# Point mutations in a minibinder against a carrier domain-containing protein

The target was a carrier domain-containing protein.

Target sequence: MERQAAPSSAPVSLGQEIAELWGEFLHCRIGPDDDFFTLGGNSLTGIKIIDRVAQDYGVQLSVRDFYLAQTPARVAELIEQGRAGA

Starting binder sequence: SLSPEERRRAYLRKLKALIEYNLPELIEFKKELEAGAEDPENAYIAEEVKEYIKELEKAVKEIEKALA

The predicted pose of the binder on its target:
Amino acid sequence: MERQAAPSSAPVSLGQEIAELWGEFLHCRIGPDDDFFTLGGNSLTGIKIIDRVAQDYGVQLSVRDFYLAQTPARVAELIEQGRAGA
Amino acid sequence: SLSPEERRRAYLRKLKALIEYNLPELIEFKKELEAGAEDPENAYIAEEVKEYIKELEKAVKEIEKALA
């Protein structure tokens, strides 16, 4: 009768990857443009994410830049800038 | 290899160290925002950062109690 629709393994952007990481900590689905603190993020969770980004992407974000970025998409831009500036 | 209890304690020590590494920068950031507080955005962010600092200081105390 039919083929299973399988919109499966499309490439994800770095912003989507960061949003998924945030969702692990916040226990909800997070989009790349969702504001971290509006979704209930707190400063301890923010520090855990900074550490995880250092481990997974090799970029040490400052806490200042992380909190000013506020969204996964902007954090992804910071990561890309850190990689390009190397 | 570490038991589950030893893993939890090692994690708590790491978490405390991460907090203590970041707290001074966050405190300095708040001071910079307060110095520029005629800009309402700086004043607003300074109040948020003040709450973040308070949350982290409480977390350190809770970790120390758990490790005692």

Nothing here was measured; every structure and every effect on binding was predicted.

## K14L

K14, on the binder's first helix, formed a salt bridge with target D51. Changing it to leucine seemed to hurt predicted binding severely, and the starting design remained the incumbent, the best so far. The mutant could not be placed reliably on the target. Leucine cannot pair with a carboxylate, so the loss of a partner for D51 was the likely cause.

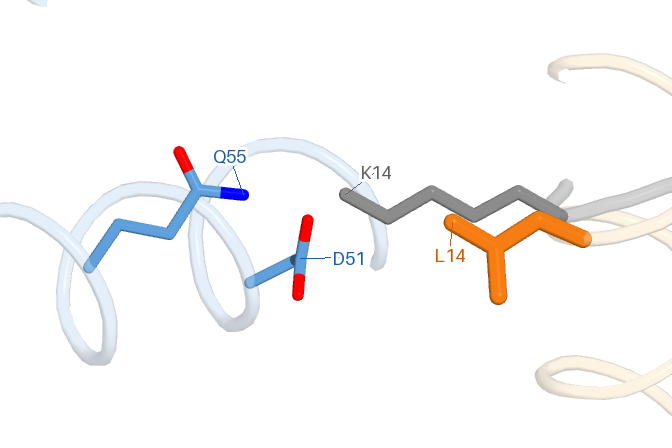
K14L laid onto the earlier design's pose, with the old side chain gray, the new one orange and target D51 and Q55 blue. The close-ups each come from a single predicted structure, whose polar contacts are dashed; some don't hold up in repeat predictions, and the text doesn't count them.

## E25D

Binder E25, also on the first helix, rested against target V63. With aspartate there, the binder was predicted to bind about as well as before, and E25 stayed. The shorter acid still touched V63 and added a salt bridge to target R64. Exposed ion pairs compete with water, which may explain the lack of benefit.

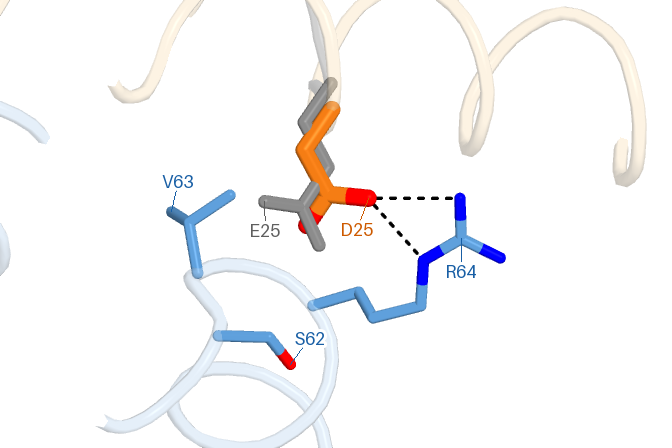
E25D beside target S62, V63 and R64.

## Y52F

On the binder's second helix, Y52 lay against target F37, S43 and Y67, and its backbone hydrogen-bonded to S43. Compared with the incumbent, the Y52F mutant ranked lower for predicted binding and was dropped. Its bound arrangement was uncertain. Phenylalanine lacks only the hydroxyl, so a rigid ring may have fitted this partly polar site less well without a polar tip.

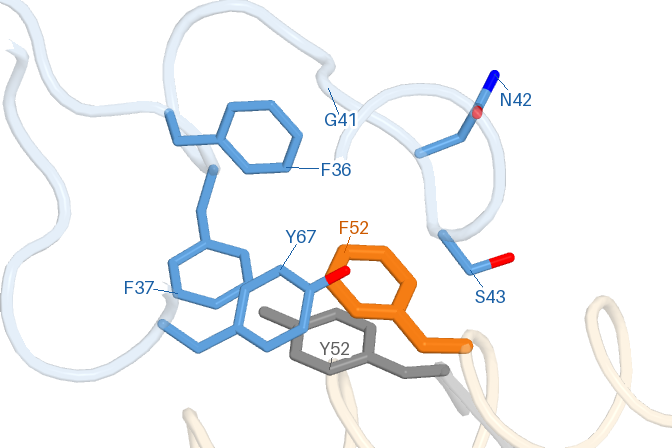
Y52F among target F36, F37, G41, N42, S43 and Y67.

## L18F

L18, on the binder's first helix, leaned on target D51. Phenylalanine in its place appeared to do great harm to computed binding, so leucine was retained. No dependable model of the complex emerged. Both side chains are hydrophobic, which suggested that the ring's size or flat shape was at fault.

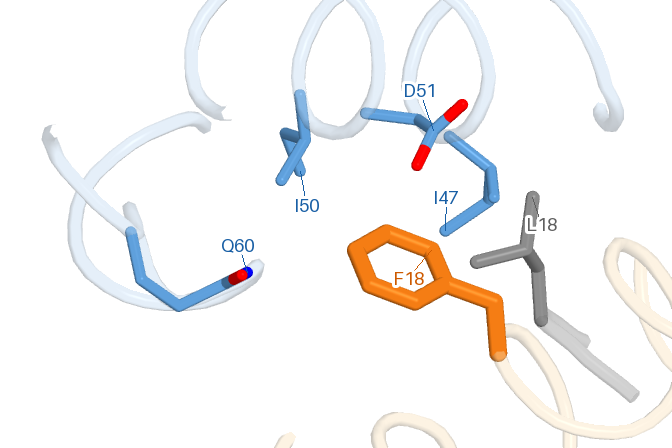
L18F with target I47, I50, D51 and Q60.

## E32Y

Late in the first helix, binder E32 made a salt bridge with target R64. With E32Y, the binder ended up with weaker predicted binding, and the incumbent stood. The mutant's position on the target was unresolved, but a neutral tyrosine probably could not replace the attraction between acid and arginine.

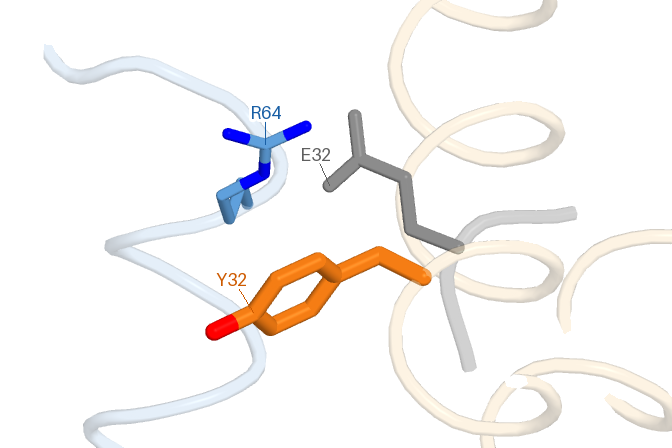
E32Y next to target R64.

## F29W

F29, on the binder's first helix, sat against target R64 and L68. Set beside the incumbent, the F29W mutant ranked higher for predicted binding and took its place. Tryptophan kept both contacts and also reached target Y67, while binder E25 gained hydrogen bonds to target S62 and the backbone of R64. The broader ring probably covered this patch more fully.

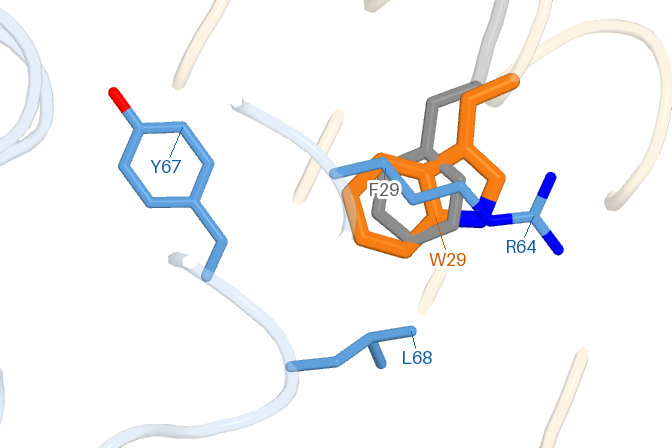
F29W with target R64, Y67 and L68.

## L15W

Binder L15, on the first helix, touched target L44 and K48. The change to tryptophan seemed to weaken modelled binding and was not kept. W15 held on to K48 but lost L44, perhaps because a bulky, flat ring could not settle where the branched leucine had.

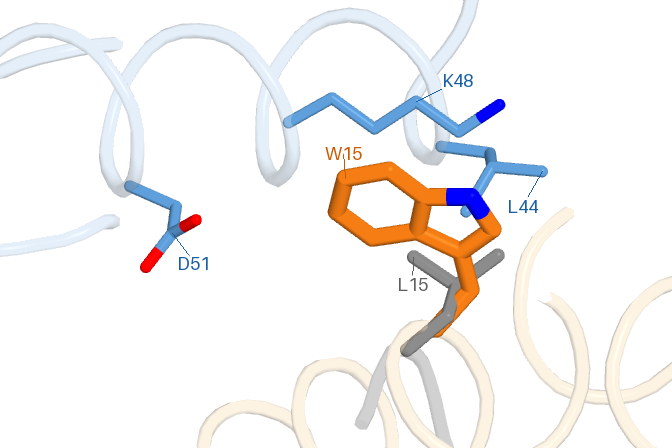
L15W near target L44, K48 and D51.

## E51K

E51, on the binder's second helix, had no lasting contact with the target. After mutation to lysine, the binder was expected to bind about as well as before, and the incumbent was unchanged. Lysine found no steady partner either, so the reversed charge probably lay too far from the target to matter.

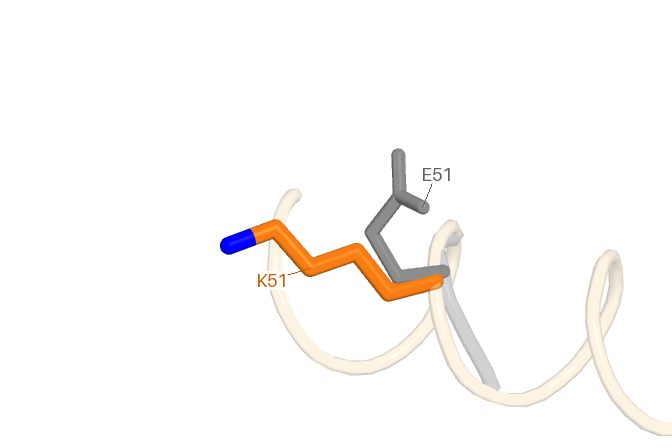
E51K, with no target residue close enough to be drawn.

## E55L

Binder E55, a turn further along, hydrogen-bonded to both the side chain and the backbone of target S43. Against the incumbent, E55L ranked lower for predicted binding and was set aside. Leucine only grazed target N42, S43 and L44. Binder E48 gained a hold on target Y67, but binder L26 lost its own, and E25 lost its hydrogen bonds. A nonpolar side chain probably suited this polar spot poorly.

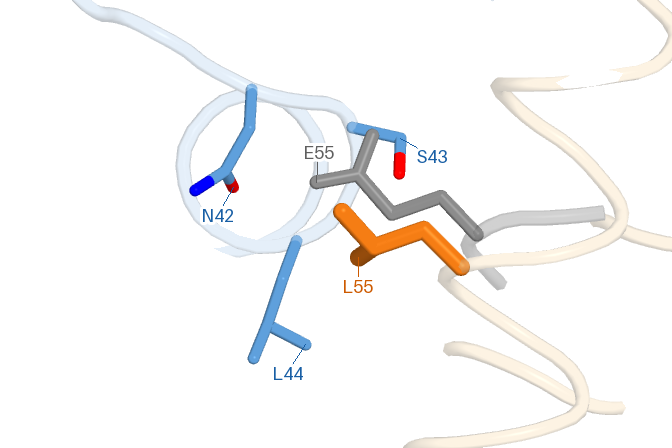
E55L beside target N42, S43 and L44.

## K14R

Binder K14 still formed its salt bridge with target D51. Replacing it with arginine seemed to help predicted binding, and K14R joined F29W in the incumbent. Arginine preserved the bridge and also pressed against D51, plausibly through its broad guanidinium group. Nearby contacts shifted: binder L15 gained target I47 and D51, and binder L18 gained I47, while binder L15 and I19 left target L44 and binder N22 left I47.

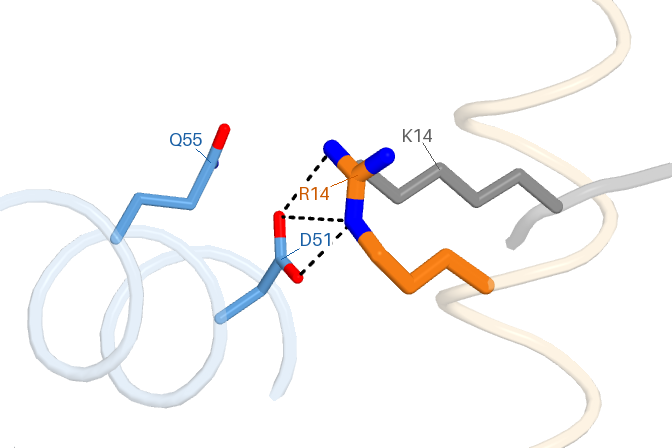
K14R with target D51 and Q55.

## E55D

Binder E55, the hydrogen-bonding partner of target S43, was shortened to aspartate. Predicted binding ended up about where it had been, and glutamate stayed. D55 scarcely reached S43, so the hydrogen bonds appeared dispensable. Read alongside E55L, this suggested that polarity or negative charge mattered more than those particular bonds.

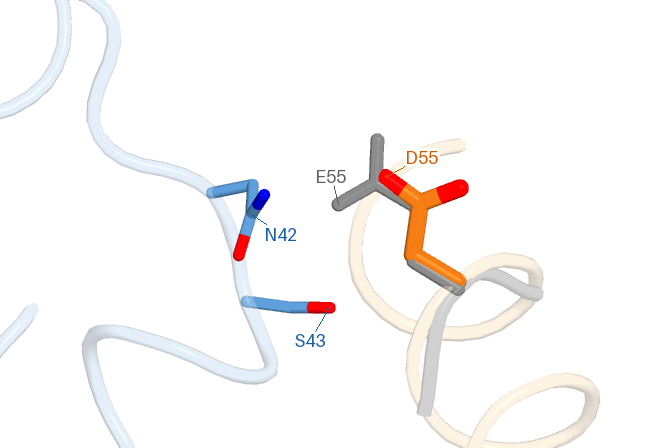
E55D near target N42 and S43.

## L56N

In the incumbent, second-helix L56 nestled against target S43 and I47. By comparison, the L56N mutant ranked far lower for predicted binding and was discarded. Asparagine hydrogen-bonded to S43 but lost I47. Binder L15 and L18 also left I47, although binder I19 regained target L44, among other shifts. The new polar bond apparently could not repay the lost hydrophobic packing.

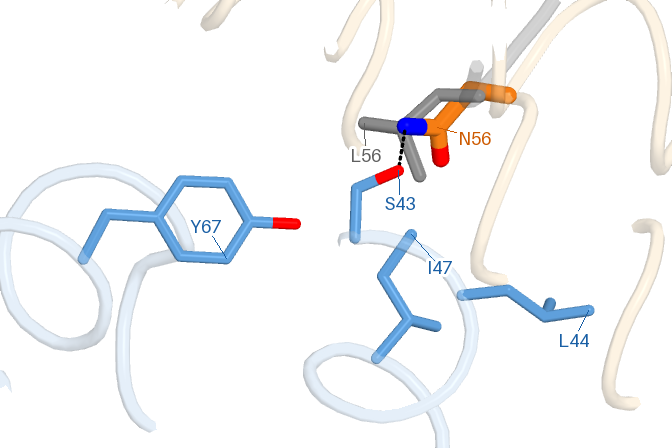
L56N among target S43, L44, I47 and Y67.

## L56D

The same binder leucine, lying on target S43 and I47, was changed to aspartate. This seemed to damage computed binding heavily, and L56 remained. Aspartate likewise bonded to S43 and gave up I47, and binder L15 and L18 again lost I47. Since the neutral amide and the acid both fared so poorly, lost hydrophobicity was a likelier cause than charge.

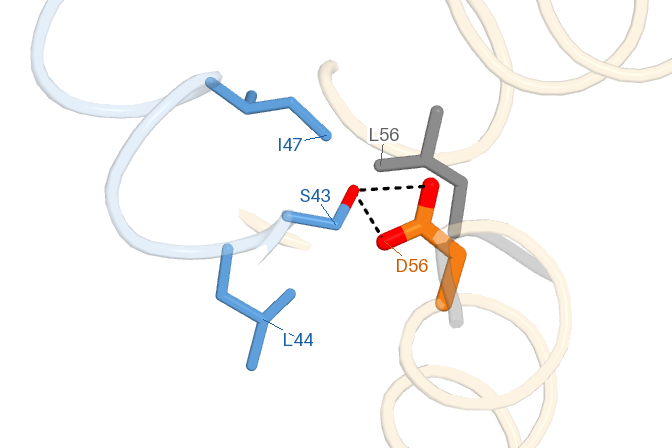
L56D with target S43, L44 and I47.

## R14Y

Binder R14 lay against target D51 and formed a salt bridge with it. With tyrosine instead, the binder was predicted to bind worse, so arginine was kept. Y14 touched D51 and hydrogen-bonded to it, while binder L15 moved from target I47 and D51 back to L44. A neutral hydrogen bond seemed only a partial substitute for an ion pair.

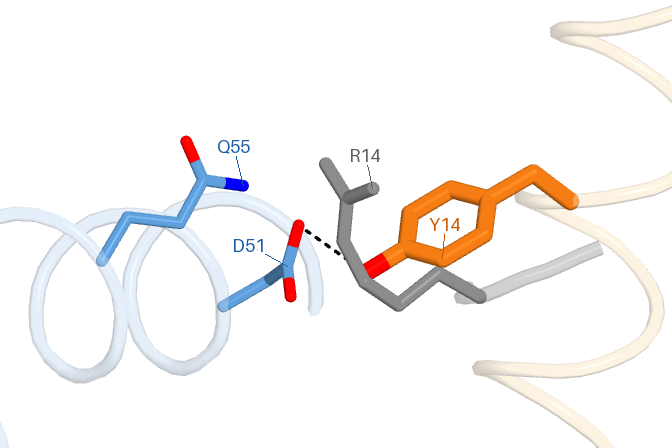
R14Y beside target D51 and Q55.

## Y52M

Binder Y52 now contacted target F37, S43, V63 and Y67. Judged against the incumbent, Y52M ranked higher for predicted binding and was carried forward with F29W and K14R. Methionine lay on S43 and Y67, with its backbone hydrogen-bonded to S43, while binder L56 lost target I47. The reduced packing did not readily explain the gain. Possibly a flexible chain fitted the site more comfortably than either aromatic ring.

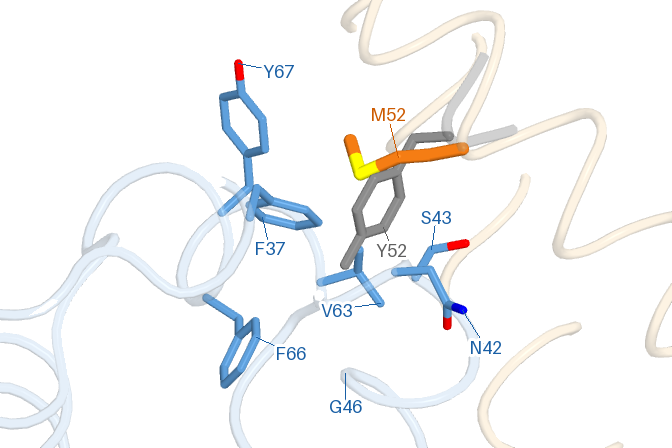
Y52M among target F37, N42, S43, G46, V63, F66 and Y67.

## A59M

A59, on the binder's second helix, touched target L44. Methionine there seemed to do little for predicted binding and was not adopted. The longer chain still met only L44, so its extra atoms probably added little useful packing.

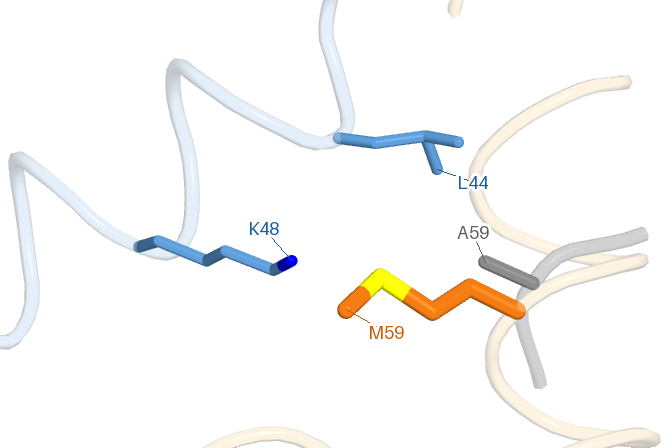
A59M near target L44 and K48.

## Y44P

Binder Y44, early in the second helix, made no persistent contact with the target. With proline, modelled binding ended up much the same, and tyrosine stayed. P44 also remained off the interface. Proline often disrupts helices but is better tolerated near their beginnings, which may have applied here.

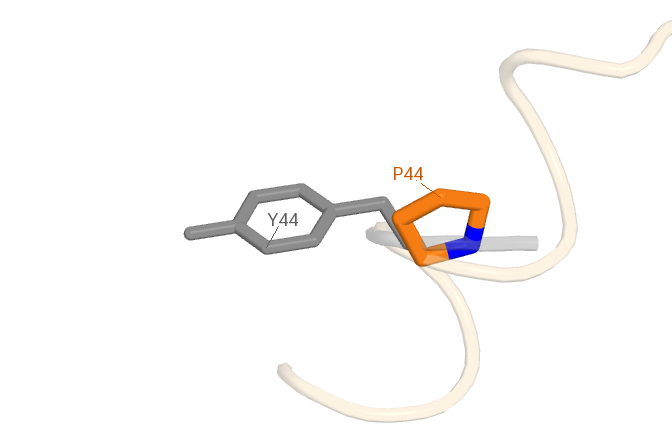
Y44P, with no target residue near enough to show.

## G36N

G36, at the end of the binder's first helix, had no stable partner on the target. The G36N mutant ranked about level with the incumbent for predicted binding and was not retained. Asparagine found no partner either. The salt bridge from binder E32 to target R64 disappeared without evident cost, hinting that the E32Y penalty involved more than that bridge.

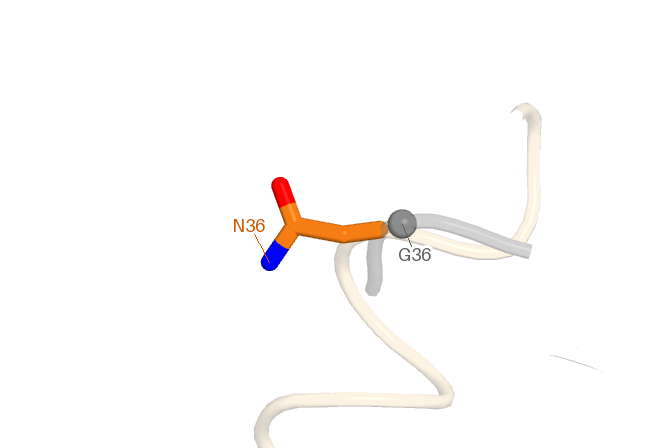
G36N, with no target residue within drawing range.

## M52S

Binder M52 rested on target S43 and Y67 and bonded to S43 through its backbone. The change to serine seemed to reduce predicted binding sharply, and methionine was kept. Serine touched Y67 and hydrogen-bonded to it but lost S43. Binder I45 lost its contact with Y67, binder E48 its hydrogen bond to it, and binder L15 its contact with target D51. Serine was probably too small and polar to fill the site.

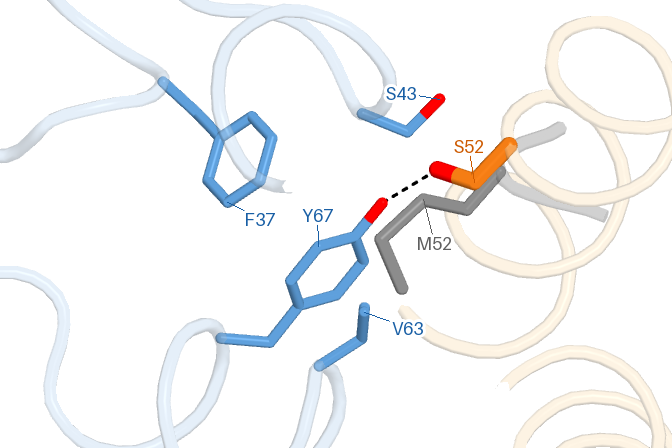
M52S with target F37, S43, V63 and Y67.

## The design with K14R, F29W and Y52M

The best design overall carried K14R, F29W and Y52M. It ranked far above the start for predicted binding, and its interface was modelled with confidence.

Final binder sequence: SLSPEERRRAYLRRLKALIEYNLPELIEWKKELEAGAEDPENAYIAEEVKEMIKELEKAVKEIEKALA

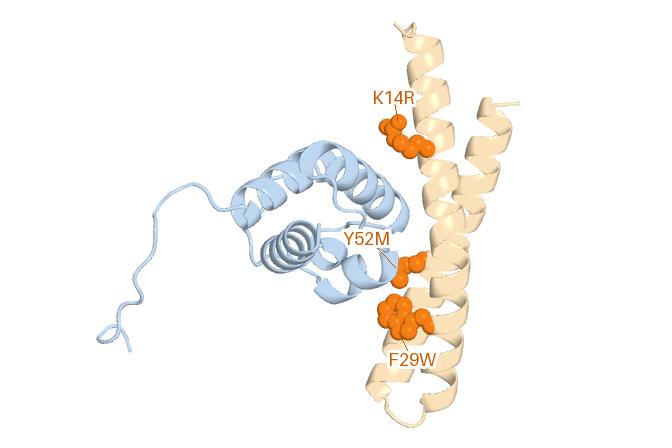
The whole final complex, with the target pale blue, the binder pale orange and the side chains that differ from the start as orange spheres.

## What the target wanted from a binder

On the binder's first helix, the predictions favored a positive charge at position 14 facing target D51, with arginine ahead of lysine, and a broad aromatic ring at 29 across target R64, Y67 and L68. Leucine was preferred to the aromatic residues tried at 15 and 18, near target I47, K48 and D51. Glutamate was preferred to tyrosine at 32, opposite target R64.

On the second helix, they favored flexible, nonpolar methionine at 52 against target S43 and Y67, an acid of either length at 55 near target S43, and leucine at 56. The mutations tried at binder positions 25, 36, 44, 51 and 59 made little difference.

The changes most to avoid, by these predictions, were a purely nonpolar residue at 14, a bulky ring at 18, a small polar residue at 52, and a polar or charged one at 56, even where the replacement offered a new hydrogen bond.